# Designing a minibinder for the methyltransferase RsmG

An asparagine on a surface loop stands out at this site on ribosomal RNA small subunit methyltransferase G (RsmG) from Escherichia coli. Its amide can both donate and accept hydrogen bonds, and the starting design, a 73-residue minibinder, surrounds it with side chains.

Target sequence: MLNKLSLLLKDAGISLTDHQKNQLIAYVNMLHKWNKAYNLTSVRDPNEMLVRHILDSIVVAPYLQGERFIDVGTGPGLPGIPLSIVRPEAHFTLLDSLGKRVRFLRQVQHELKLENIEPVQSRVEEFPSEPPFDGVISRAFASLNDMVSWCHHLPGEQGRFYALKGQMPEDEIALLPEEYQVESVVKLQVPALDGERHLVVIKANKI

Starting binder: GITPEERRRIDDFARRLVERLRPRGFRMEGFENSPTAKTGSVRDLFYYISENFMLREEDQEQIDEALDILKRE

Here is the predicted structure of the unmutated complex.
């Protein structure tokens, strides 16, 4: 597993310490172990998780601006746990409403000694925004409009939405409410991944 | 294995859930073309929905219960 992760990181141009690599592997091993009882992911092979979960998450890290993030609908901690490992200077709130998932996240926090995450069981509309977040990250919304509608209270005035999409979401971008604008769209390069991945960065318009 | 009644309840729940998500952007083609739809099963569908839609806690719990039942298949 470590050799495969190291090759994938090299292919992605990502440099991590041995400690960070070991944390990522420990996370995959925990995910694989707990998935048997907890229904955490459809991906059953730990080696496939390196591409479809780990690399697919951490390629986002260079684009995150700021120090305080929330991963809405984080599930088993994706992308939030991998991002917190590769960005230890930033803080990640990991929000999900399902108790089993949050219990898993807390166990990951304990075993990996992650000091920069906060697992939270809450509905997104009930979660307070004080202090406000620099970024709202999610892959759990079917549309950009849903994301901004459900999460509008979370970012500060200069905050951003980081939407993780497969294909380029041209129709969804065209349908965004006029109080929001796409700051950038990044086609992500995920080593060994079949298909496309895009990051859409959205800000509220200043009026 | 799972009983025919359990299968009917799971299939009925899946159908109702999809109907509620259609106004929120659910399209069967999106699921069918995703890497999550390896076999096209209702198990795959529940994972796809869980990964792509913010759900009420009750729906997430029902999905989790359905996935537990489907393990016996």
């Amino acid at each position: 597993m470590l050799n495969k992760l190291s090759l994938l990181l090299k292919d992605a141009g990502i440099s991590l310490t041995d400690h960070q690599k070991n944390q990522l592997i420990a996370y995959v091993n925990m995910l694989h172990k707990w998935n048997k009882a907890y229904n955490l992911t459809s991906v059953r092979d730990p080696n496939e998780m390196l591409v479809r979960h780990i690399l697919d998450s951490i390629v986002v890290a260079p684009y995150l601006q700021g120090e305080r993030f929330i991963d809405v609908g984080t599930g088993p901690g994706l992308p939030g746990i991998p991002l917190s490992i590769v960005r230890p200077e930033a803080h990640f709130t990991l929000l999900d409403s399902l108790g089993k998932r949050v219990r898993f996240l807390r166990q990951v926090q304990h075993e990996l000694k992650l000091e920069n995450i906060e697992p939270v069981q809450s509905r997104v509309e009930e979660f307070p925004s004080e202090p406000p977040f620099d970024g709202v990250i999610s892959r759990a919304f079917a549309s950009l409009n849903d994301m901004v509608s459900w999460c509008h209270h979370l970012p500060g005035e200069q905050g951003r939405f980081y939407a993780l999409k497969g294909q380029m979401p041209e129709d969804e971008i065209a349908l965004l409410p006029e109080e929001y604008q796409v700051e950038s769209v990044v086609k992500l390069q995920v080593p060994a991944l079949d298909g496309e991945r895009h990051l859409v960065v959205i800000k509220a318009n200043k009026i | 294995g799972i009983t025919p009644e359990e299968r009917r309840r799971i299939d009925d729940f899946a159908r109702r859930l999809v109907e509620r998500l259609r106004p929120r952007g659910f399209r069967m083609e999106g699921f069918e073309n995703s890497p999550t739809a390896k076999t096209g099963s209702v198990r795959d569908l529940f994972y796809y929905i869980s990964e792509n839609f913010m759900l009420r806690e009750e729906d997430q719990e029902q999905i989790d219960e359905a996935l537990d039942i489907l393990k016996r298949e």

That asparagine, target Asn39, meets the binder's third and fourth helices, while the loop between those helices runs along target Ala140 to Ala142. All structures here, and all gains, losses and neutral effects, are computed estimates rather than measurements. Every mutation is in the binder, and each design is compared with its parent, the best design so far.

## Design 1

What happens with valine in place of Thr36, phenylalanine in place of Tyr47 and arginine in place of Lys71? Thr36 grazes the target, Tyr47 rests on target Asn39, Thr41 and Ser42, and Lys71 hydrogen-bonds to target Asn39 and the backbone of Lys36 and Ala37.

The mutations are predicted to be tolerated, without gain, so the parent stays. Phe47 covers the same residues, suggesting the hydroxyl is dispensable, and Arg71 keeps the bonds to target Ala37 and Asn39.

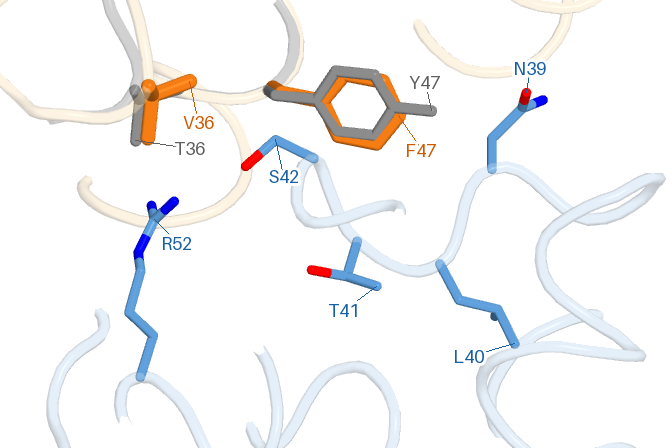
Phenylalanine in place of Tyr47 and valine in place of Thr36 near target Asn39, Ser42 and Arg52, with old side chains gray, new ones orange and target residues blue. Each close-up shows one of several predicted models, with close polar atoms joined by dashes; the text counts only contacts that most of the models share.

## Design 2

How does the binder fare with tyrosine in place of Asn52, valine in place of Phe53 and leucine in place of Glu58? Asn52 and Phe53 make backbone hydrogen bonds with target Ala142 and Ala140, respectively, while Glu58 has no lasting contact.

Predicted affinity is far lower, and the design is dropped. No reliable binding arrangement emerges; the changes at 52 and 53 may disturb the backbone pairing.

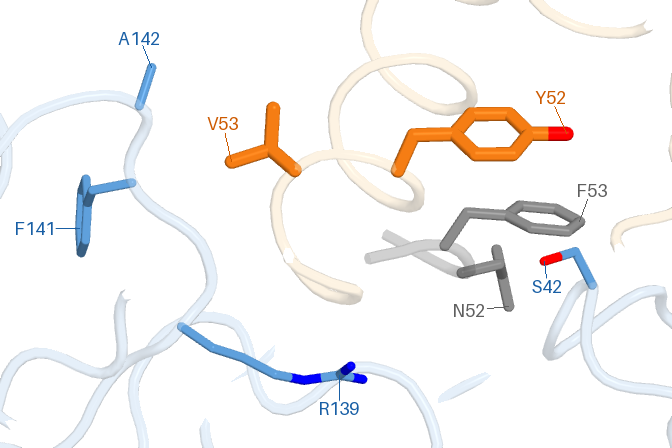
Valine in place of Phe53 and tyrosine in place of Asn52 near target Phe141 and Ala142, with the parent overlaid on the new pose.

## Design 3

What follows from alanine in place of Glu51, glycine in place of Glu57 and phenylalanine in place of both Glu58 and Glu61? These helical glutamates at most brush the target.

This set is predicted to be severely damaging and is discarded. The binder finds no convincing placement. Glycine may weaken the fourth helix, and losing so much negative charge may suit this arginine-rich site poorly.

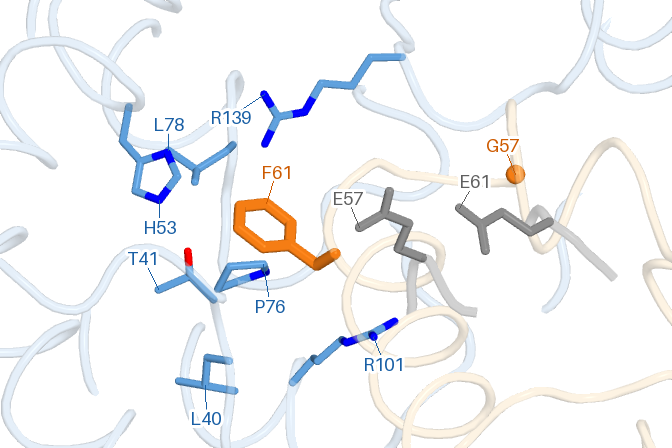
Phenylalanine in place of Glu61 and glycine in place of Glu57, with target Leu40, Arg101 and Arg139 and the parent overlaid on the new pose.

## Design 4

What if valine in place of Thr36 and phenylalanine in place of Tyr47 return, alongside arginine in place of Glu57 and glutamate in place of Gln60? In the fourth helix, Glu57 skims target Ser97, while Gln60 hydrogen-bonds to it and leans on target Leu98.

The combination is expected to enhance affinity slightly and becomes the parent. Glu60 forms a salt bridge with target Arg101, and Phe47 also reaches target Leu40; Val36 and Arg57 have no stable partners. The new charge pair may help, though its effect is not isolated.

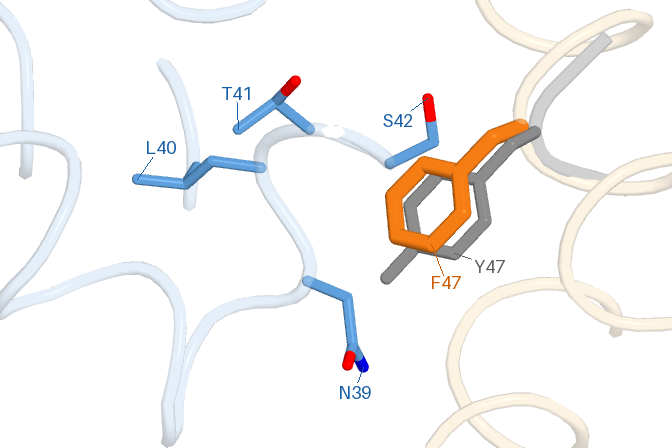
Phenylalanine in place of Tyr47 beside target Asn39, Leu40, Thr41 and Ser42.

## Design 5

What comes of arginine in place of Lys38, glutamine in place of Met54 and arginine in place of Lys71? In this parent, Lys38 is unengaged, the loop residue Met54 lies against target Phe141 and pairs backbones with target Ala140, and Lys71 bonds to target Lys36 and Asn39.

Predicted affinity is about the same, so the parent stands. Gln54 retains the packing but loses the backbone bond, and the Glu60 salt bridge disappears. A new bridge from binder Glu51 to target Arg139 may compensate.

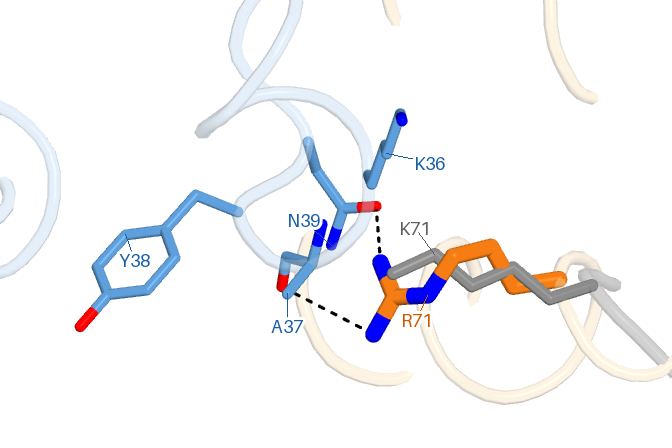
Arginine in place of Lys71 beside target Lys36, Ala37 and Asn39.

## Design 6

What is the effect of arginine in place of Glu19, tyrosine in place of Met54 and arginine in place of Lys71? Glu19, in the first helix, has no regular target partner. Met54 again contacts target Ala140 and Phe141, and Lys71 target Lys36 and Asn39.

These mutations are predicted to boost binding, and all are carried forward. Tyr54 nestles among target Arg123, Val124, Phe141 and Trp150, keeping the backbone pairing and adding a hydrogen bond to the backbone of target Val124. A ring with a polar tip seems well matched to this pocket. It is the likeliest contributor, since Arg19 stays unengaged and Arg71 also appears in neutral designs.

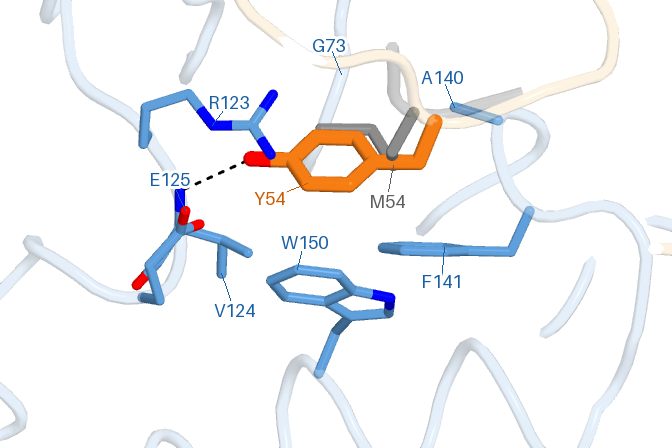
Tyrosine in place of Met54 among target Arg123, Val124, Phe141 and Trp150.

## Design 7

How do leucine in place of Ser50, histidine in place of Asn52 and glutamine in place of Leu67 play out? Ser50 hydrogen-bonds to target Arg101, Asn52 pairs backbones with target Ala142, and Leu67 sits against target Asn39.

They are expected to reduce affinity sharply and are not kept. With no dependable model of the complex, the cause is uncertain, but leucine cannot replace serine's side-chain hydrogen bond and may crowd the interface.

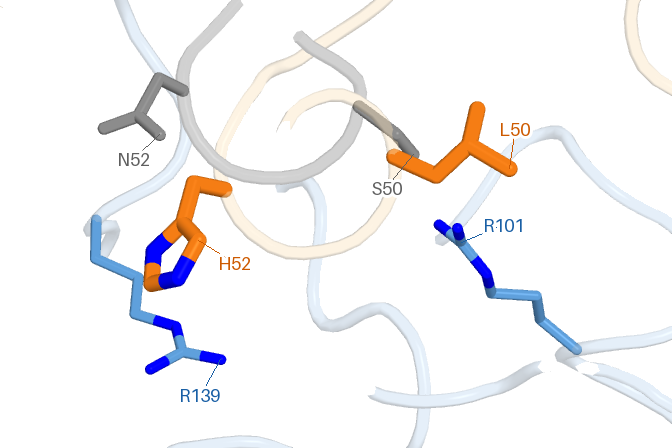
Histidine in place of Asn52 and leucine in place of Ser50, with target Arg101 and Arg139.

## Design 8

What about valine in place of Pro35, tyrosine in place of Val36 and glutamate in place of Phe53? These loop residues touch target Arg52, Ser42 and Ala142, respectively.

Predicted binding hardly changes, and the parent remains. Val35 keeps the contact with target Arg52 and adds a hydrogen bond from its own backbone, while Tyr36 and Glu53 make only glancing contact. The Phe53 ring appears nonessential, unless new contacts mask its loss.

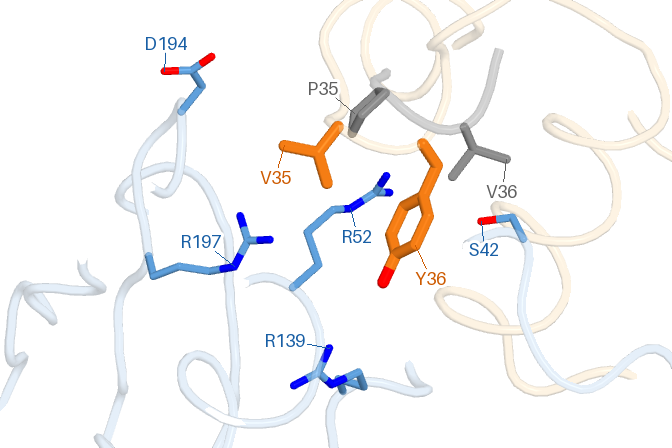
Valine in place of Pro35 and tyrosine in place of Val36 near target Ser42, Arg52 and Arg139.

## Design 9

Where do arginine in place of Asn33, alanine in place of Glu60 and lysine in place of Arg71 lead? Asn33 has no lasting contact, Glu60 bridges to target Arg101, and Arg71 bonds to target Lys36, Ala37 and Asn39.

The set is predicted to be tolerated but does not displace the parent. Arg33 is unengaged, Lys71 preserves the hydrogen bonds, and Ala60 settles against target Leu98. The salt bridge at 60 therefore looks replaceable.

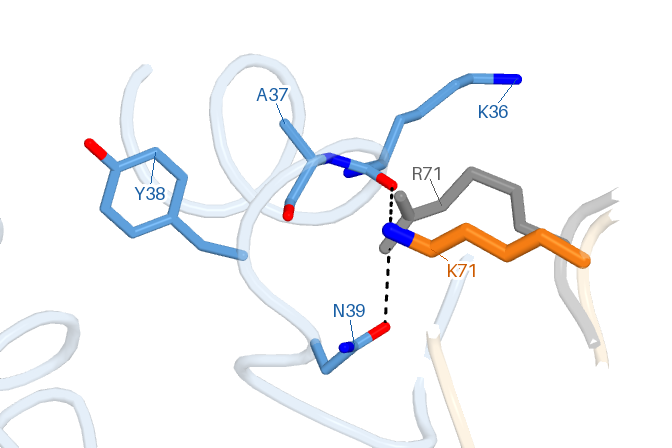
Lysine in place of Arg71 beside target Lys36, Ala37 and Asn39.

## Design 10

What results from tyrosine in place of Arg43, methionine in place of Tyr54, tyrosine in place of Leu67 and glutamine in place of Asp68? Arg43 lies near the like-charged target Arg44, and Tyr54 fills the pocket. Leu67 and Asp68 meet target Asn39, with Asp68 also bridging to target Lys100.

Predicted affinity is much lower, and the mutations are abandoned. No trustworthy pose is found. Disturbing both the pocket and the grip on target Asn39 plausibly outweighs any relief of charge repulsion.

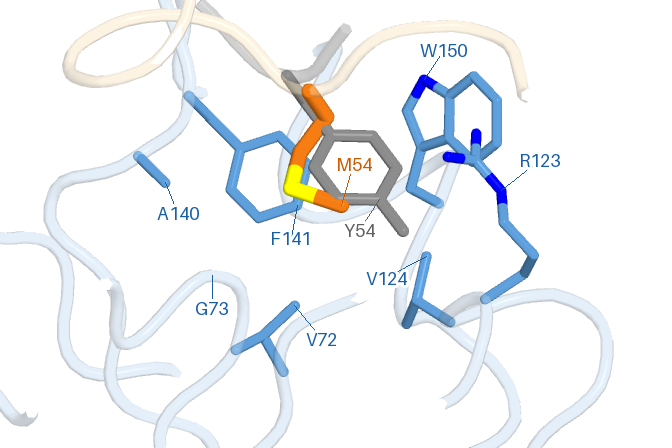
Methionine in place of Tyr54, with target Val124, Phe141 and Trp150.

## Design 11

How does binding respond to valine in place of Phe53, glutamine in place of Asp64 and glycine in place of Arg71? Phe53 touches target Ala142, Asp64 bonds to target Asn39 and forms a salt bridge with target Lys100, and Arg71 holds target Lys36, Ala37 and Asn39.

The trio is predicted to diminish binding and is set aside. Val53 keeps its packing. Gln64 hydrogen-bonds to target Lys100 but gives up the charge pair and the bonds to target Asn39, while Gly71 holds nothing. The lost polar contacts at 64 and 71 are the probable cause.

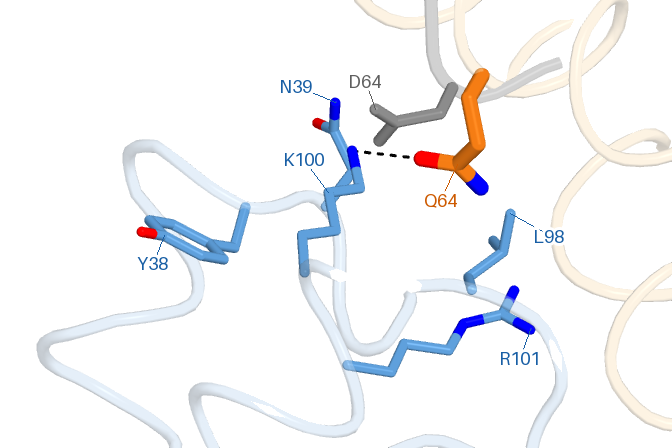
Glutamine in place of Asp64 near target Asn39, Leu98 and Lys100.

## Design 12

What happens with asparagine in place of Arg24, arginine in place of Lys38 and histidine in place of both Phe47 and Leu67? Arg24 and Lys38 form salt bridges with target Asp146 and Glu48, respectively, while Phe47 and Leu67 press on target Asn39.

The design is predicted to be very damaging, so the parent stays. The binder shifts, both bridges vanish, and the backbone of Asn24 bonds to target Lys165. His47 scarcely reaches target Asn39, and His67 loses it. Lost charge pairing and lost nonpolar packing may both contribute.

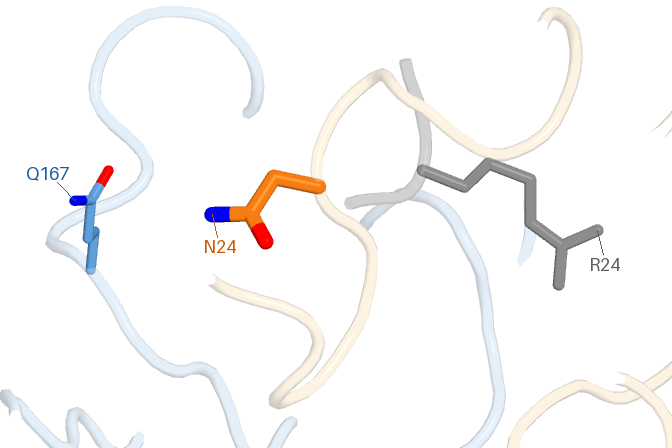
Asparagine in place of Arg24 near target Gln167, with the parent overlaid on the new pose.

## Design 13

What follows from aspartate in place of Gly30, leucine in place of Ile49 and proline in place of Arg56? Gly30 and Ile49 lie in helices without persistent target contacts, and Arg56, in the loop before the fourth helix, grazes target Arg123.

Together they are predicted to be advantageous, giving a new parent. Their contacts are essentially unchanged and do not explain the gain. Proline may stiffen the loop carrying Tyr54, and the other mutations may steady their helices.

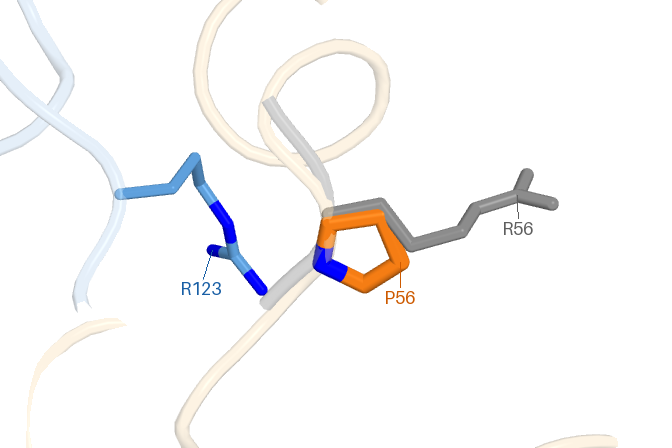
Proline in place of Arg56 beside target Arg123.

## Design 14

What comes of methionine in place of Tyr54, proline in place of Arg57 and lysine in place of Arg71? Tyr54 occupies the pocket, Arg57 now leans on target Arg123, and Arg71 bonds to target Ala37 and Asn39.

Predicted affinity is lower, and the parent is retained. Pro57 and Lys71 maintain contact, and Met54 reaches target Val72, Gly73, Phe141 and Trp150, but the packing and hydrogen bond with target Val124 are gone. That loss is a likely cause, although proline could also matter.

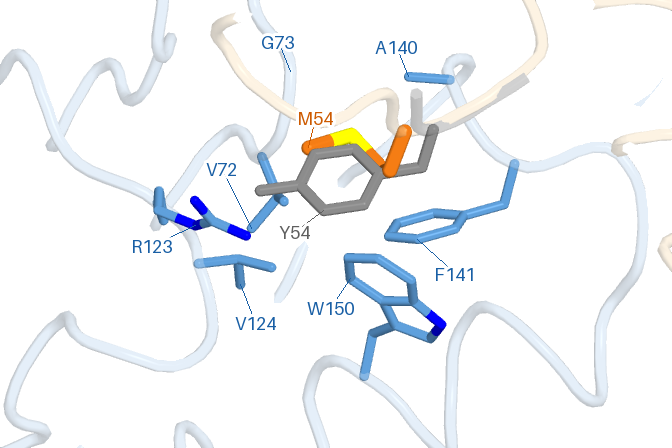
Methionine in place of Tyr54 among target Val72, Val124, Phe141 and Trp150.

## Design 15

How does the binder fare with glutamate in place of Met28, arginine in place of Glu32, threonine in place of Val36 and methionine in place of Tyr54? Met28 and Glu32, in the second helix, lack target partners. Val36 brushes target Ser42 and Arg52, and Tyr54 sits in the pocket.

This set is expected to reduce affinity greatly and is dropped. Met54 misses target Val124 and Trp150, and the other new side chains add no contacts. Binder Asn52 and Asp64 also lose hydrogen bonds, hinting that the second-helix mutations unsettle the fold.

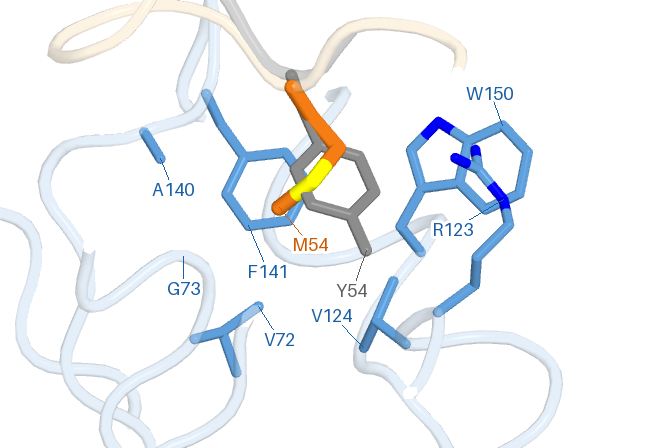
Methionine in place of Tyr54, with target Val72, Ala140 and Phe141.

## Design 16

What is the effect of glutamine in place of Pro35, serine in place of Val36 and leucine in place of Phe53? Pro35 rests on target Arg52, Val36 skims it, and Phe53 touches target Ala142.

Predicted affinity is slightly lower, so the parent stands. Gln35 reaches target Leu193 and Asp194, and Leu53 pairs backbones with target Ala140, but binder Asn52 loses its bond to target Ala142. The added contacts bring no net benefit, perhaps because the loop loosens without proline.

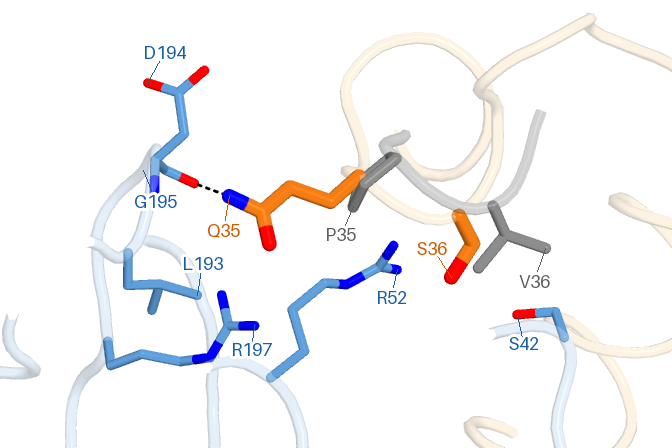
Glutamine in place of Pro35 and serine in place of Val36 near target Arg52, Leu193 and Asp194.

## Design 17

Where do aspartate in place of Phe47, isoleucine in place of Leu49, methionine in place of Tyr54 and proline in place of Arg57 lead? Phe47 covers target Asn39, Thr41 and Ser42, Leu49 is unengaged, Tyr54 fills the pocket, and Arg57 touches target Arg123.

They are predicted to diminish binding severely and are not adopted. Asp47 retains only target Ser42, and Met54 lacks the hydrogen bond to target Val124. The drop exceeds that of design 14, which shares Met54 and Pro57, suggesting that a small charged residue is a poor substitute for the ring at 47. Ile49 may add to the cost.

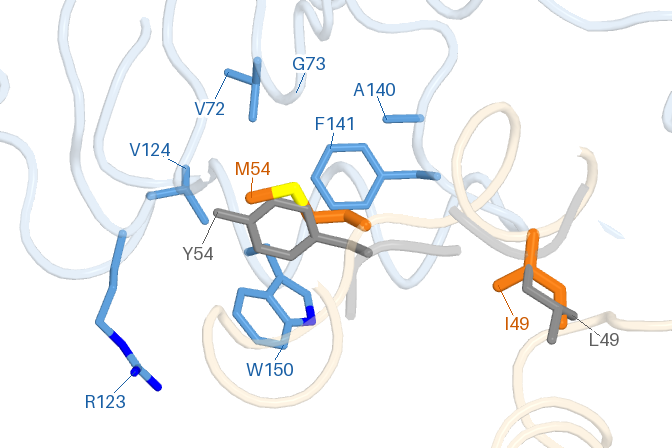
Methionine in place of Tyr54 and isoleucine in place of Leu49, with target Val124, Phe141 and Trp150.

## What this target wants from a binder

Design 13 is the best overall, with a confidently modelled interface and far better predicted binding than the start. It combines the mutations of designs 4, 6 and 13.

Final binder: GITPEERRRIDDFARRLVRRLRPRGFRMEDFENSPVAKTGSVRDLFFYLSENFYLPREDEEQIDEALDILRRE

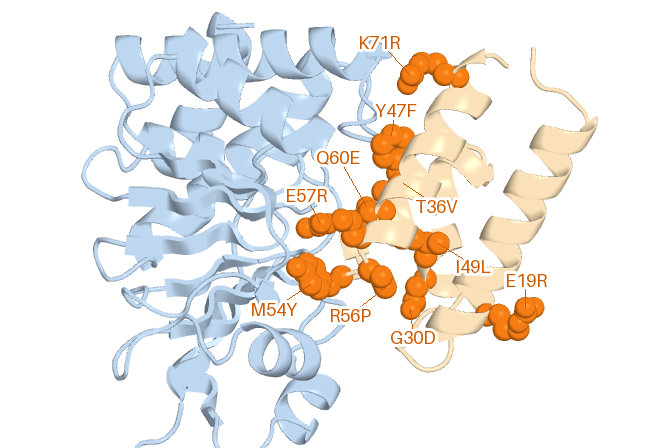
The final complex, with the target pale blue, the binder pale orange and side chains that differ from the start as orange spheres.

The predictions favor tyrosine at binder position 54, filling the pocket of target Arg123, Val124, Phe141 and Trp150, with backbone pairing to target Ala140 and Ala142 alongside. Around target Asn39, they favor an aromatic ring at 47, leucine at 67, arginine or lysine at 71, and aspartates at 64 and 68 that also pair with target Lys100.

Binder Arg24 and Lys38 supply complementary charges, and Ser50 and Glu60 engage target Arg101, though alanine appears tolerated at 60. Binder Asp30, Leu49 and Pro56 are favored as a group, possibly for supporting the fold. Positions 36 and 53 look more permissive.

The predictions argue against returning to methionine at 54, putting polar residues at 47 or 67, neutralizing the aspartates, enlarging Ser50 or Asn52, or stripping several helical glutamates at once. Each warning comes from mutations made in combination, so the share of any single position remains an inference.